Side-chain substitutions in a nanobody designed against a bacterial propanoyl-CoA C-acyltransferase

The target, from a bacterial propanoyl-CoA C-acyltransferase, has the sequence: MTFQDINDRIATMAAQKGGLGVSFKFAFPEGIIVVKNDGTVTNENEEADCTISATVENFSKVMSGDLNPMMAVMTGKIKISGDMSVAMKLQNLL

The starting nanobody (VHH) has the sequence: DVQLVESGGGLVQPGGSLRLSCAASGFTLRNAIAGWFRQAPGKEREFIGAIWAASGTMFYAVSVKGRFTISRDNSKNTLYLQMNSLRPEDTAVYYCAAGITDRSLGMHGVTYWGQGTLVTVSS

The two are predicted to dock like this:
Amino acid sequence: MTFQDINDRIATMAAQKGGLGVSFKFAFPEGIIVVKNDGTVTNENEEADCTISATVENFSKVMSGDLNPMMAVMTGKIKISGDMSVAMKLQNLL
Amino acid sequence: DVQLVESGGGLVQPGGSLRLSCAASGFTLRNAIAGWFRQAPGKEREFIGAIWAASGTMFYAVSVKGRFTISRDNSKNTLYLQMNSLRPEDTAVYYCAAGITDRSLGMHGVTYWGQGTLVTVSS
């Protein structure tokens, strides 16, 4: 998957959920995706309650099911900062 | 200093059970994703399973699902691995591992490993 593919998929998920009352930032070398607490999505680097950092390759593997999210965190392929309870909600939705 | 110390390894017969412990010091398990890996001779290190210590959410590798159970005791800052219905292919060095969440540094992958405890499943 490309950065744009990930952005489109995240935007679709955000639209289906209508927001979670918390904000997420996905940080990739290629760019940033912020899902605001109301479910709107921007590529501007804004602050968020939870930031998830990865390469596009590793995040794509998690989304496809080729890499387990807990294993990804344990092996350092995904980094998470901010509210851990919020990160766990997102893990269950992706 | 952060330490993870495994104990409980040993020789066990096929079909037997063994309980491993991992005592953590230098950090609070509640702030971690923690779990178990194993490495058999001549094989790559294999992920067994992990727990988000705060929520209790667990994931297990298919090879051990239904036979192994991860748990923790937050009052003792200790992670456990209960292994049932053991088979010769479960023979390996078992490692406790933790990835610590720290708001100032973010969540890193596995930052700390134990030295391992040997489990041998043999007649």
């Amino acid at each position: 998957m490309t950065f744009q593919d990930i952005n489109d998929r995240i935007a679709t998920m955000a639209a289906q959920k209508g927001g979670l009352g918390v904000s997420f930032k996905f940080a990739f070398p290629e760019g940033i995706i912020v899902v605001k607490n109301d479910g709107t999505v921007t590529n501007e680097n804004e602050e968020a309650d939870c930031t998830i950092s990865a390469t596009v390759e590793n995040f794509s593997k998690v989304m496809s099911g080729d890499l387990n999210p807990m294993m990804a965190v344990m092996t350092g392929k995904i980094k998470i900062s901010g509210d851990m309870s919020v990160a766990m909600k997102l893990q269950n939705l992706l | 200093d952060v330490q993870l110390v495994e104990s409980g390894g040993g020789l066990v017969q096929p079909g037997g059970s063994l309980r491993l412990s991992c005592a953590a010091s230098g950090f609070t398990l509640r702030n971690a994703i923690a779990g178990w890996f194993r490495q058999a001779p001549g094989k790559e290190r294999e992920f067994i399973g992990a727990i988000w210590a705060a929520s209790g959410t667990m994931f297990y590798a298919v090879s051990v699902k239904g036979r192994f159970t991860i748990s923790r005791d937050n009052s003792k800052n200790t992670l456990y691995l209960q292994m049932n219905s053991l088979r010769p292919e479960d023979t390996a060095v078992y490692y406790c591992a933790a990835g610590i969440t720290d708001r100032s540094l973010g969540m890193h992958g596995v930052t700390y490993w134990g030295q391992g405890t040997l489990v041998t499943v043999s007649s």

The site on the target is rich in methionine. Helices contribute M70, M71, V73, M74, T75, M84, A87, M88 and Q91, a strand contributes K79, I80 and S81, and loops add N68, G76, I78 and G82. Numbering is sequential along each chain and follows no antibody scheme. Each step alters the binder and is compared with the parent sequence, the best design up to that point. All structures and effects are computational predictions, assessed at the interface rather than measured.

The first step, M to W at position 107 in CDR3, is in summary a predicted neutral change. Neither version can be placed reliably on the target, so no contact can be assigned to the larger side chain. The starting design remains the parent sequence.

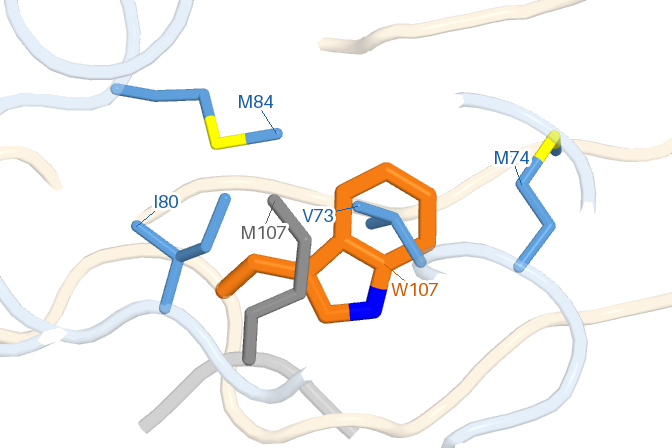
M to W at position 107, with the old side chain in gray, the new one in orange and target V73, M74, I80 and M84 in blue. The close-ups each come from a single predicted structure, whose polar contacts are dashed; the text counts only contacts that most of the models share.

Following A to L at position 34 in CDR1 and F to L at position 59 in CDR2, predicted affinity decreases. One substitution adds bulk and the other removes an aromatic ring, but with the binding geometry still uncertain, contacts cannot explain the loss. Neither is kept.

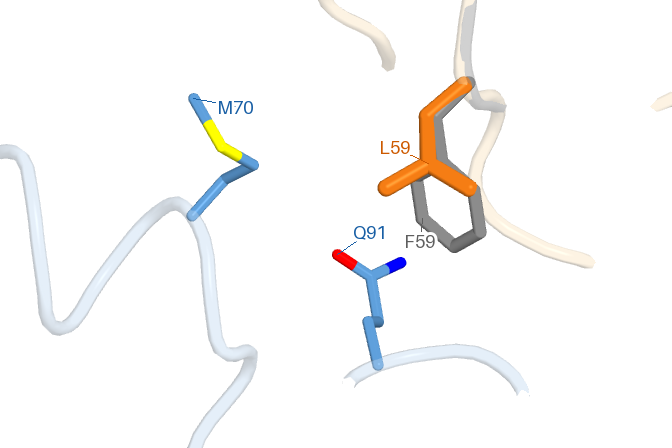
F to L at position 59 near target M70 and Q91, with the old binder overlaid on the new pose.

Pairing I to G at position 33 in CDR1 with M to V at position 107 weakens the modelled interaction. Glycine removes a hydrophobic side chain and may loosen the loop, although there is no dependable complex in which to check this. The pair is discarded.

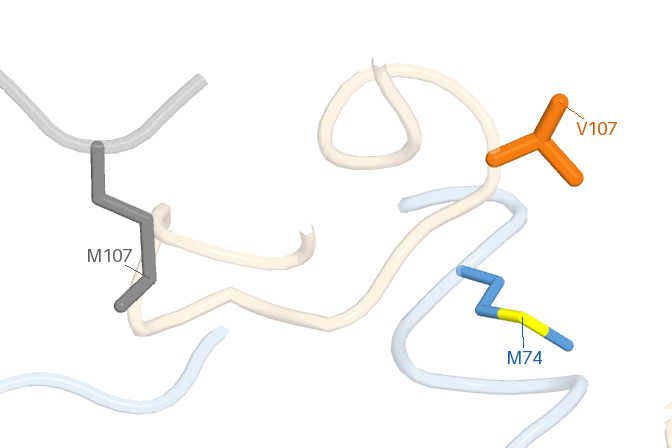
M to V at position 107 near target M74, with the old binder overlaid on the new pose.

T to Y at position 111 in CDR3 is a predicted improvement. The binder now takes up a defined position, with its Y111 lying against target V73 and hydrogen bonding to that residue's backbone. Tyrosine probably suits this spot because it combines a broad nonpolar face with a hydroxyl that reaches farther than threonine's. This variant becomes the parent sequence.

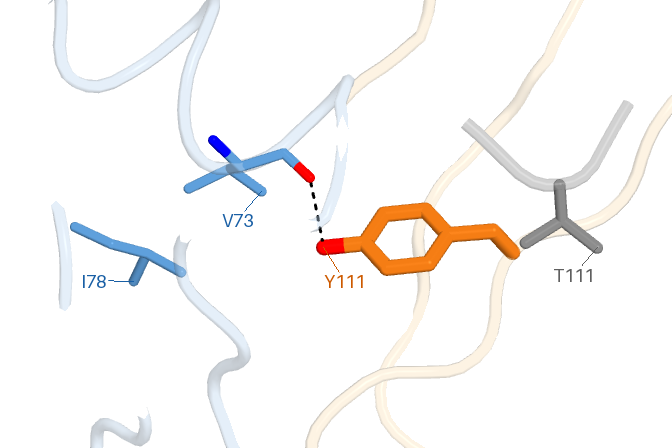
T to Y at position 111, with target V73 and I78.

After I to L at position 33, computed affinity falls sharply. The isoleucine rests against target M70, V73 and M74, whereas the leucine variant has no clear binding mode. Since the two residues are similar in size and hydrophobicity, the patch appears to select for shape, and isoleucine stays.

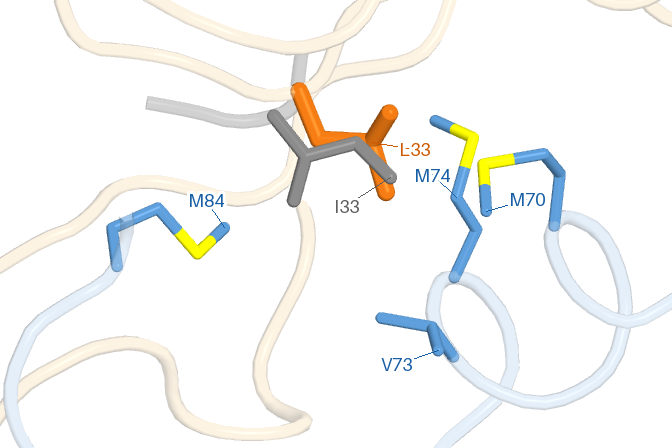
I to L at position 33, with target M70, V73, M74 and M84.

Combining I to R at position 51 with F to R at position 59 greatly weakens the predicted interaction. In the parent sequence, binder I51 only grazes target M70, while binder F59 covers target N68, M70 and M71. The variant loses its defined placement and is dropped. Burying charge against methionines is a likely cost, though the two substitutions cannot be separated.

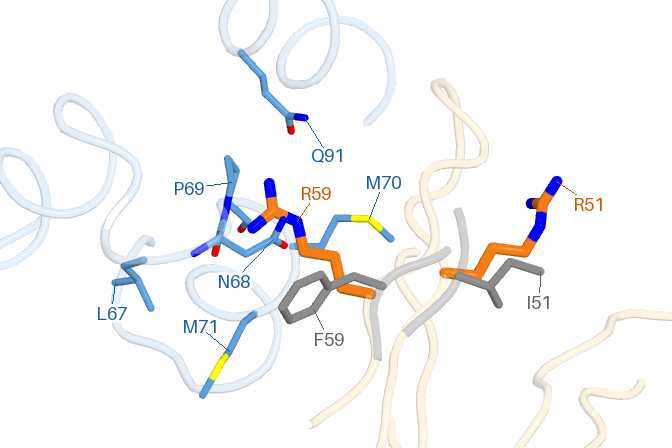
I to R at position 51 and F to R at position 59, overlaid on the earlier pose near target N68, M70, M71 and Q91.

H to A at position 108 in CDR3 amounts to a large predicted setback. The histidine lies against target S81, and without it the complex becomes uncertain. A methyl group is presumably too small to replace the ring beside this strand, so histidine is retained.

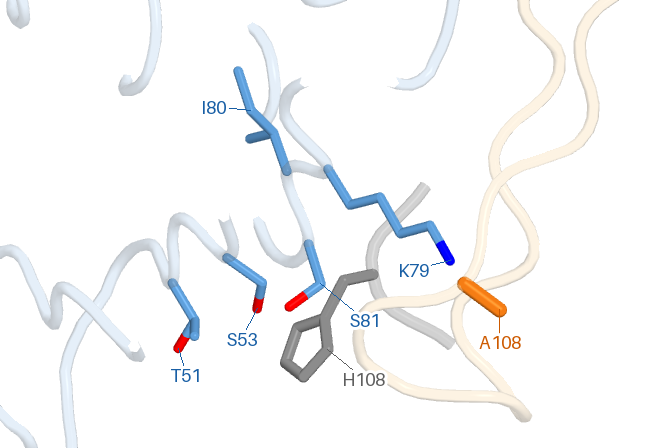
H to A at position 108, with target K79, I80 and S81.

Expected affinity drops steeply with F to S at position 59 and A to I at position 97, and neither is kept. The binder's F59 contacts with target N68, M70 and M71, and its faint A97 contact with target M74, give way to an unresolved arrangement. The lost ring, crowding at position 97, or both may be responsible.

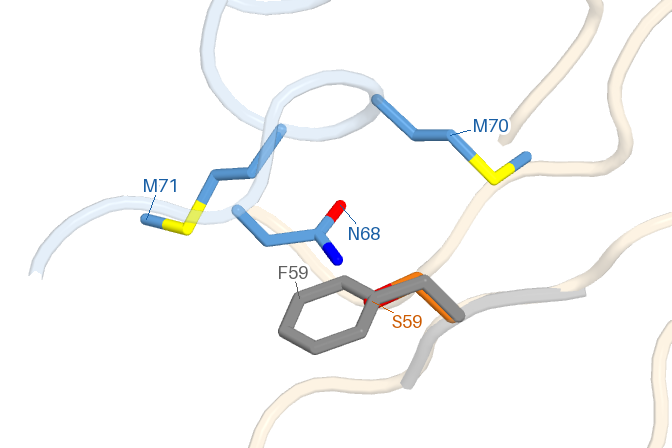
F to S at position 59, overlaid on the earlier pose near target N68, M70 and M71.

The main point about T to R at position 57 in CDR2 is that it severely weakens the computed interaction. Threonine merely brushes target M70 and M88, yet the arginine variant cannot be positioned with confidence. A long, charged side chain may be hard to accommodate beside these methionines, and threonine remains.

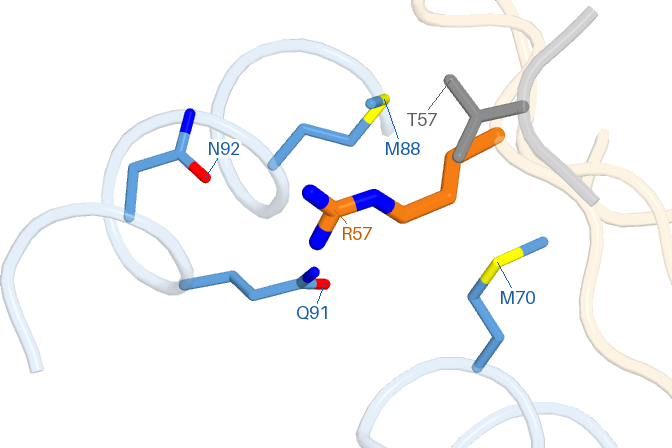
T to R at position 57, overlaid on the earlier pose near target M70, M88, Q91 and N92.

H to V at position 108 is a major setback in the predictions and is not adopted. As with alanine, the histidine's contact with target S81 is replaced by an ill-defined complex. Added hydrophobic bulk does not help, which suggests that the flat shape or polarity of histidine matters.

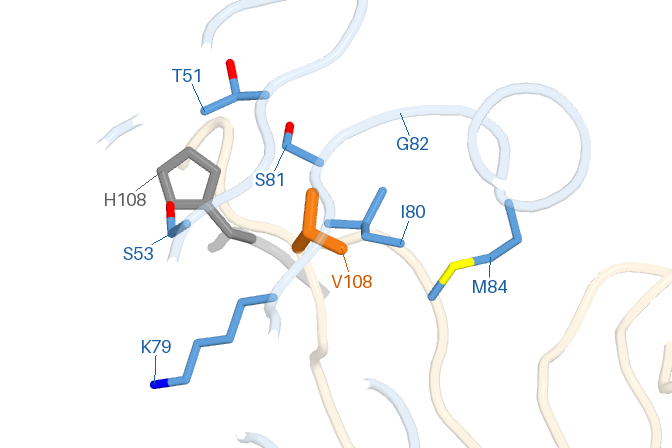
H to V at position 108, overlaid on the earlier pose near target K79, I80, S81 and G82.

With R to N at position 103 and M to L at position 107, predicted affinity is maintained. Binder R103 has only a marginal contact with target D49, which asparagine does not preserve, and neither residue at position 107 engages the target consistently. Both side chains seem to contribute little, and the parent sequence stands.

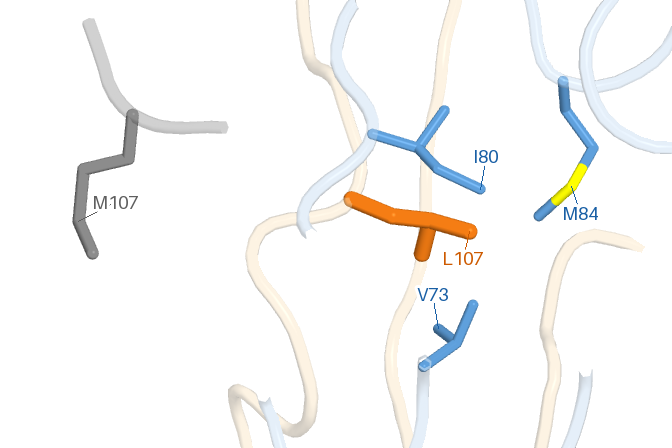
M to L at position 107 near target V73, I80 and M84, with the old binder overlaid on the new pose.

M to N at position 107 leaves the modelled strength of the interaction essentially alone. Where methionine has no persistent contact, the asparagine's backbone hydrogen bonds to target S81 and to the backbone of target G82. These bonds may only repay the cost of displacing water, and the substitution is not carried forward.

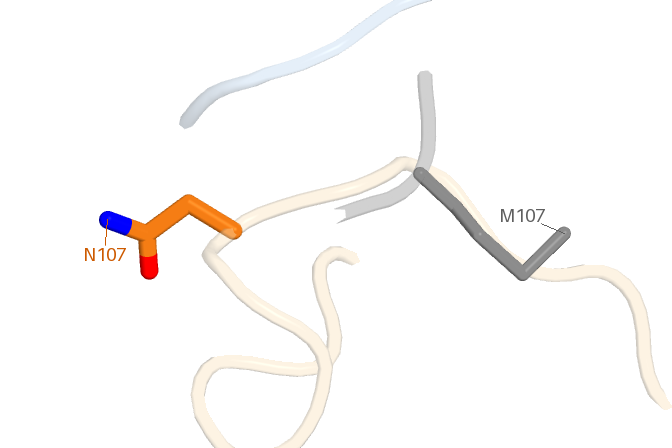
M to N at position 107, with the old binder overlaid on the new pose and no target residue near enough to draw.

Taken together, I to V at position 100 and H to V at position 108 are a large predicted setback. Binder I100 skims target M84 and binder H108 meets target S81, but the variant has no reliable placement and is set aside. Valine at position 108 is already very damaging alone, so little can be inferred about position 100.

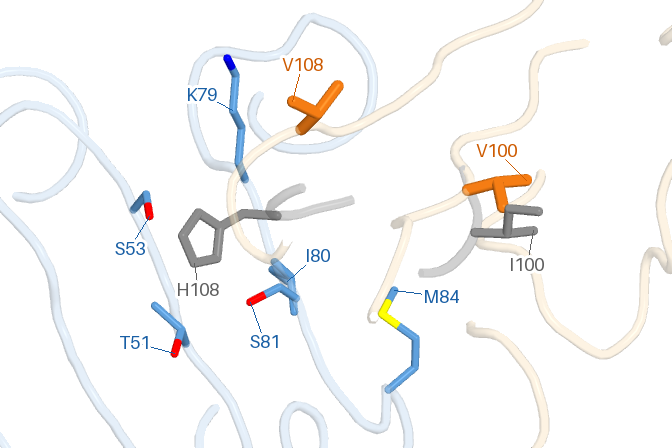
I to V at position 100 and H to V at position 108, with target K79, I80, S81 and M84.

Following G to Y at position 99 in CDR3, predicted affinity increases greatly. Glycine scarcely reaches target M84, whereas tyrosine nestles against target V73, I80 and M84 and hydrogen bonds to the I80 backbone. The ring appears to fill a hydrophobic space while its hydroxyl finds a polar partner. Elsewhere, binder I33 gains contact with target M84 and binder W52 with target A87, while binder A50 eases away from target M74 and binder F59 from target M70. This variant becomes the parent sequence.

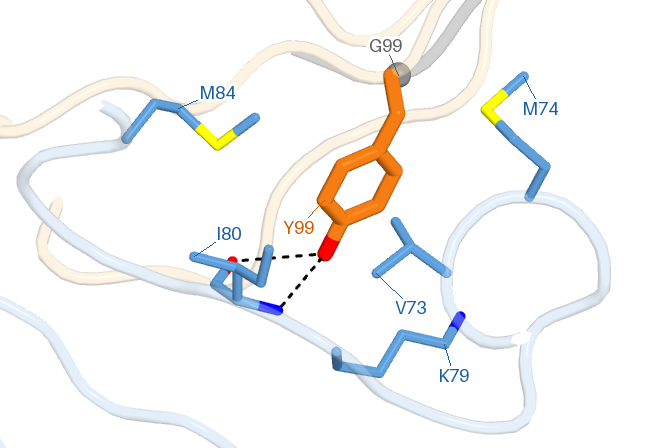
G to Y at position 99, with target V73, M74, K79, I80 and M84.

Introducing Y to Q at position 99 with Y to E at position 111 greatly weakens the expected interaction. Glutamine contacts target V73 and M74 and bonds to the V73 backbone, but gives up I80 and M84. Glutamate makes no lasting contact, whereas binder Y111 bonds to the backbones of target V73 and G76 and lies against V73, M74 and K79. Binder F47 also loses target T75. Lost aromatic packing is a plausible cause, and both tyrosines stay.

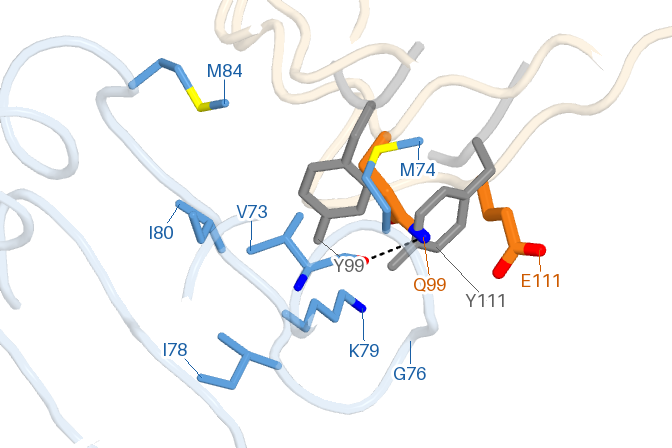
Y to Q at position 99 and Y to E at position 111, with target V73, M74, G76, K79, I80 and M84.

Y to N at position 99, made alone, is a predicted setback. Asparagine keeps the contact with target V73 but loses I80, M84 and the hydrogen bond, probably because it is too short and polar. Binder T101 shifts its hydrogen bond from the backbone of target G82 to that of I80 and meets S81, and binder T57 meets target M70. These adjustments evidently do not compensate, so tyrosine is kept.

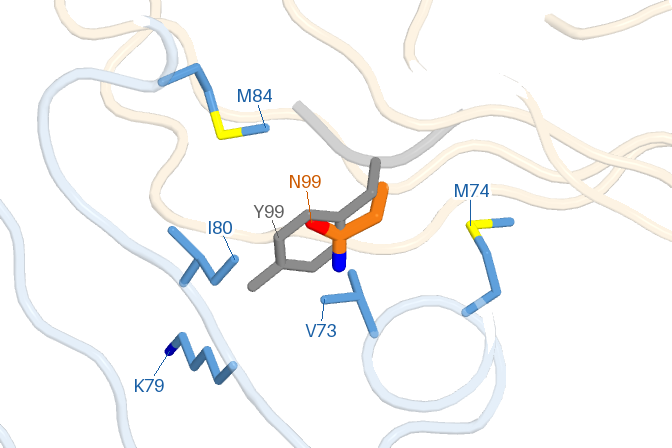
Y to N at position 99, with target V73, I80 and M84.

Computed affinity decreases sharply after I to R at position 33. The isoleucine now sits among target M70, V73, M74 and M84, while the arginine variant finds no settled orientation. That nonpolar cluster presumably offers nothing to offset a buried charge, and the parent sequence is unchanged.

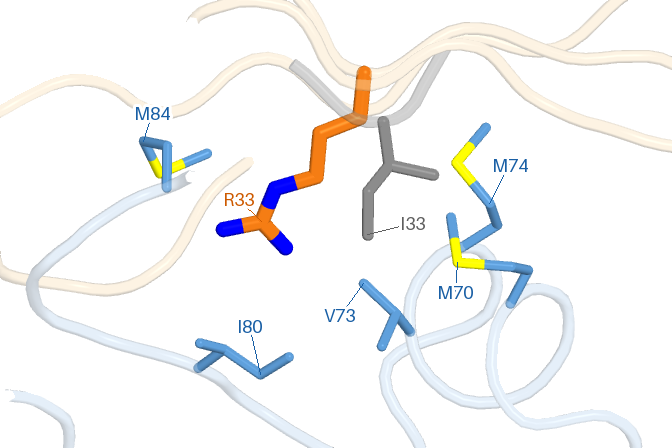
I to R at position 33, with target M70, V73, M74, I80 and M84.

The combination of M to T at position 58 in CDR2 and M to G at position 107 strengthens the predicted interaction. Position 58 stays at the fringe of target M70. Position 107 exchanges glancing contacts with target I80, S81 and G82 for a backbone-to-backbone hydrogen bond with G82, and binder T101 gains contact with target S81. Glycine may help the loop settle, but asparagine forms a similar bond without benefit in an earlier step, and neither substitution is tested alone. Both are carried forward.

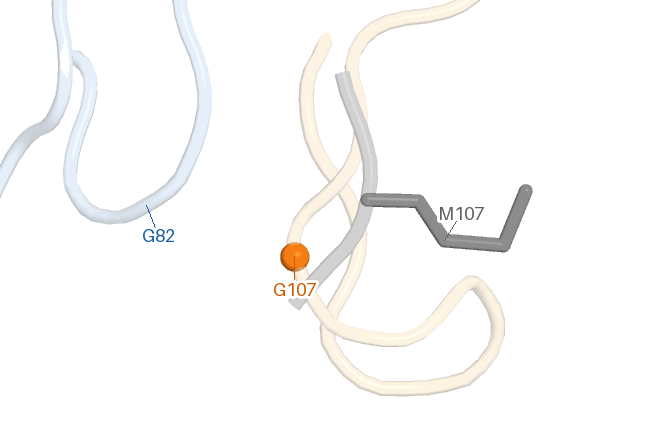
M to G at position 107 near target G82, with the old binder overlaid on the new pose.

A to V at position 50 with W to Q at position 52, both in CDR2, is on balance a predicted setback. Valine makes firmer contact than alanine with target M70 and M74. However, tryptophan spans target M70, M84, A87, M88 and Q91 and hydrogen bonds to Q91, whereas glutamine retains only M88. Binder I33 gains target M88, but binder F47, A54 and T101 lose target M74, M88 and S81, respectively. Losing the indole is the likelier cause, although it is not isolated, and neither substitution is kept.

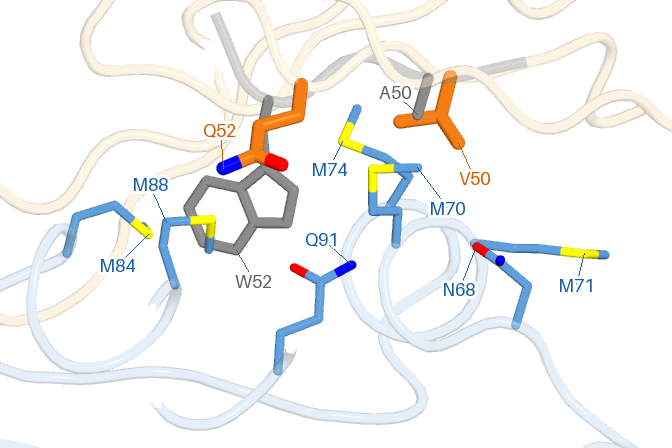
A to V at position 50 and W to Q at position 52, with target M70, M74, M84, M88 and Q91.

The best design overall carries M to T at position 58, G to Y at position 99, M to G at position 107 and T to Y at position 111. It has a confidently modelled interface and is predicted to bind far better than the starting design.

Its sequence is: DVQLVESGGGLVQPGGSLRLSCAASGFTLRNAIAGWFRQAPGKEREFIGAIWAASGTTFYAVSVKGRFTISRDNSKNTLYLQMNSLRPEDTAVYYCAAYITDRSLGGHGVYYWGQGTLVTVSS

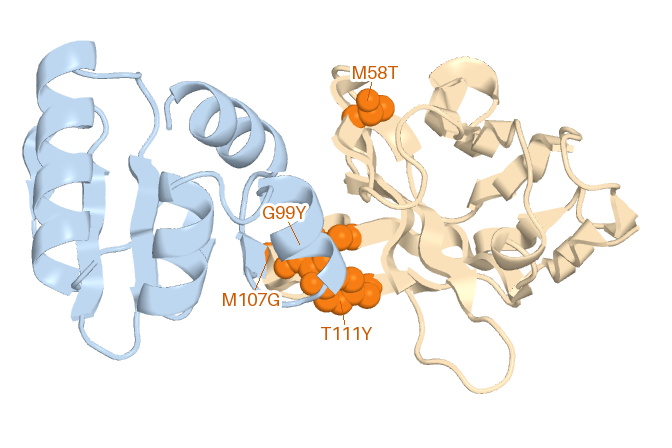
The final complex, with the target in pale blue, the binder in pale orange and side chains that differ from the start as orange spheres.

For this target, the predictions favor a binder that covers the methionine-rich surface with aromatic and branched hydrophobic side chains while hydrogen bonding to exposed backbone. The clearest gains come from tyrosine at position 99, against target V73, I80 and M84, and at position 111, against target V73, M74 and K79. Position 33 favors isoleucine, even over leucine. Binder W52 and F59 extend the aromatic cover across the helices, although both are varied only alongside other substitutions, and the unvaried framework residues F37 and F47 meet target M74 and T75.

Near target S81 and G82, the favored CDR3 bonds to the backbone through its T101 and G107, though position 107 tolerates several side chains. It also keeps H108, which is preferred to alanine or valine despite not being a main contact in the final complex. The predictions argue against arginine beside the methionine cluster, against trading interface aromatics for smaller polar or charged residues, and against assuming that an added hydrogen bond is in itself a gain.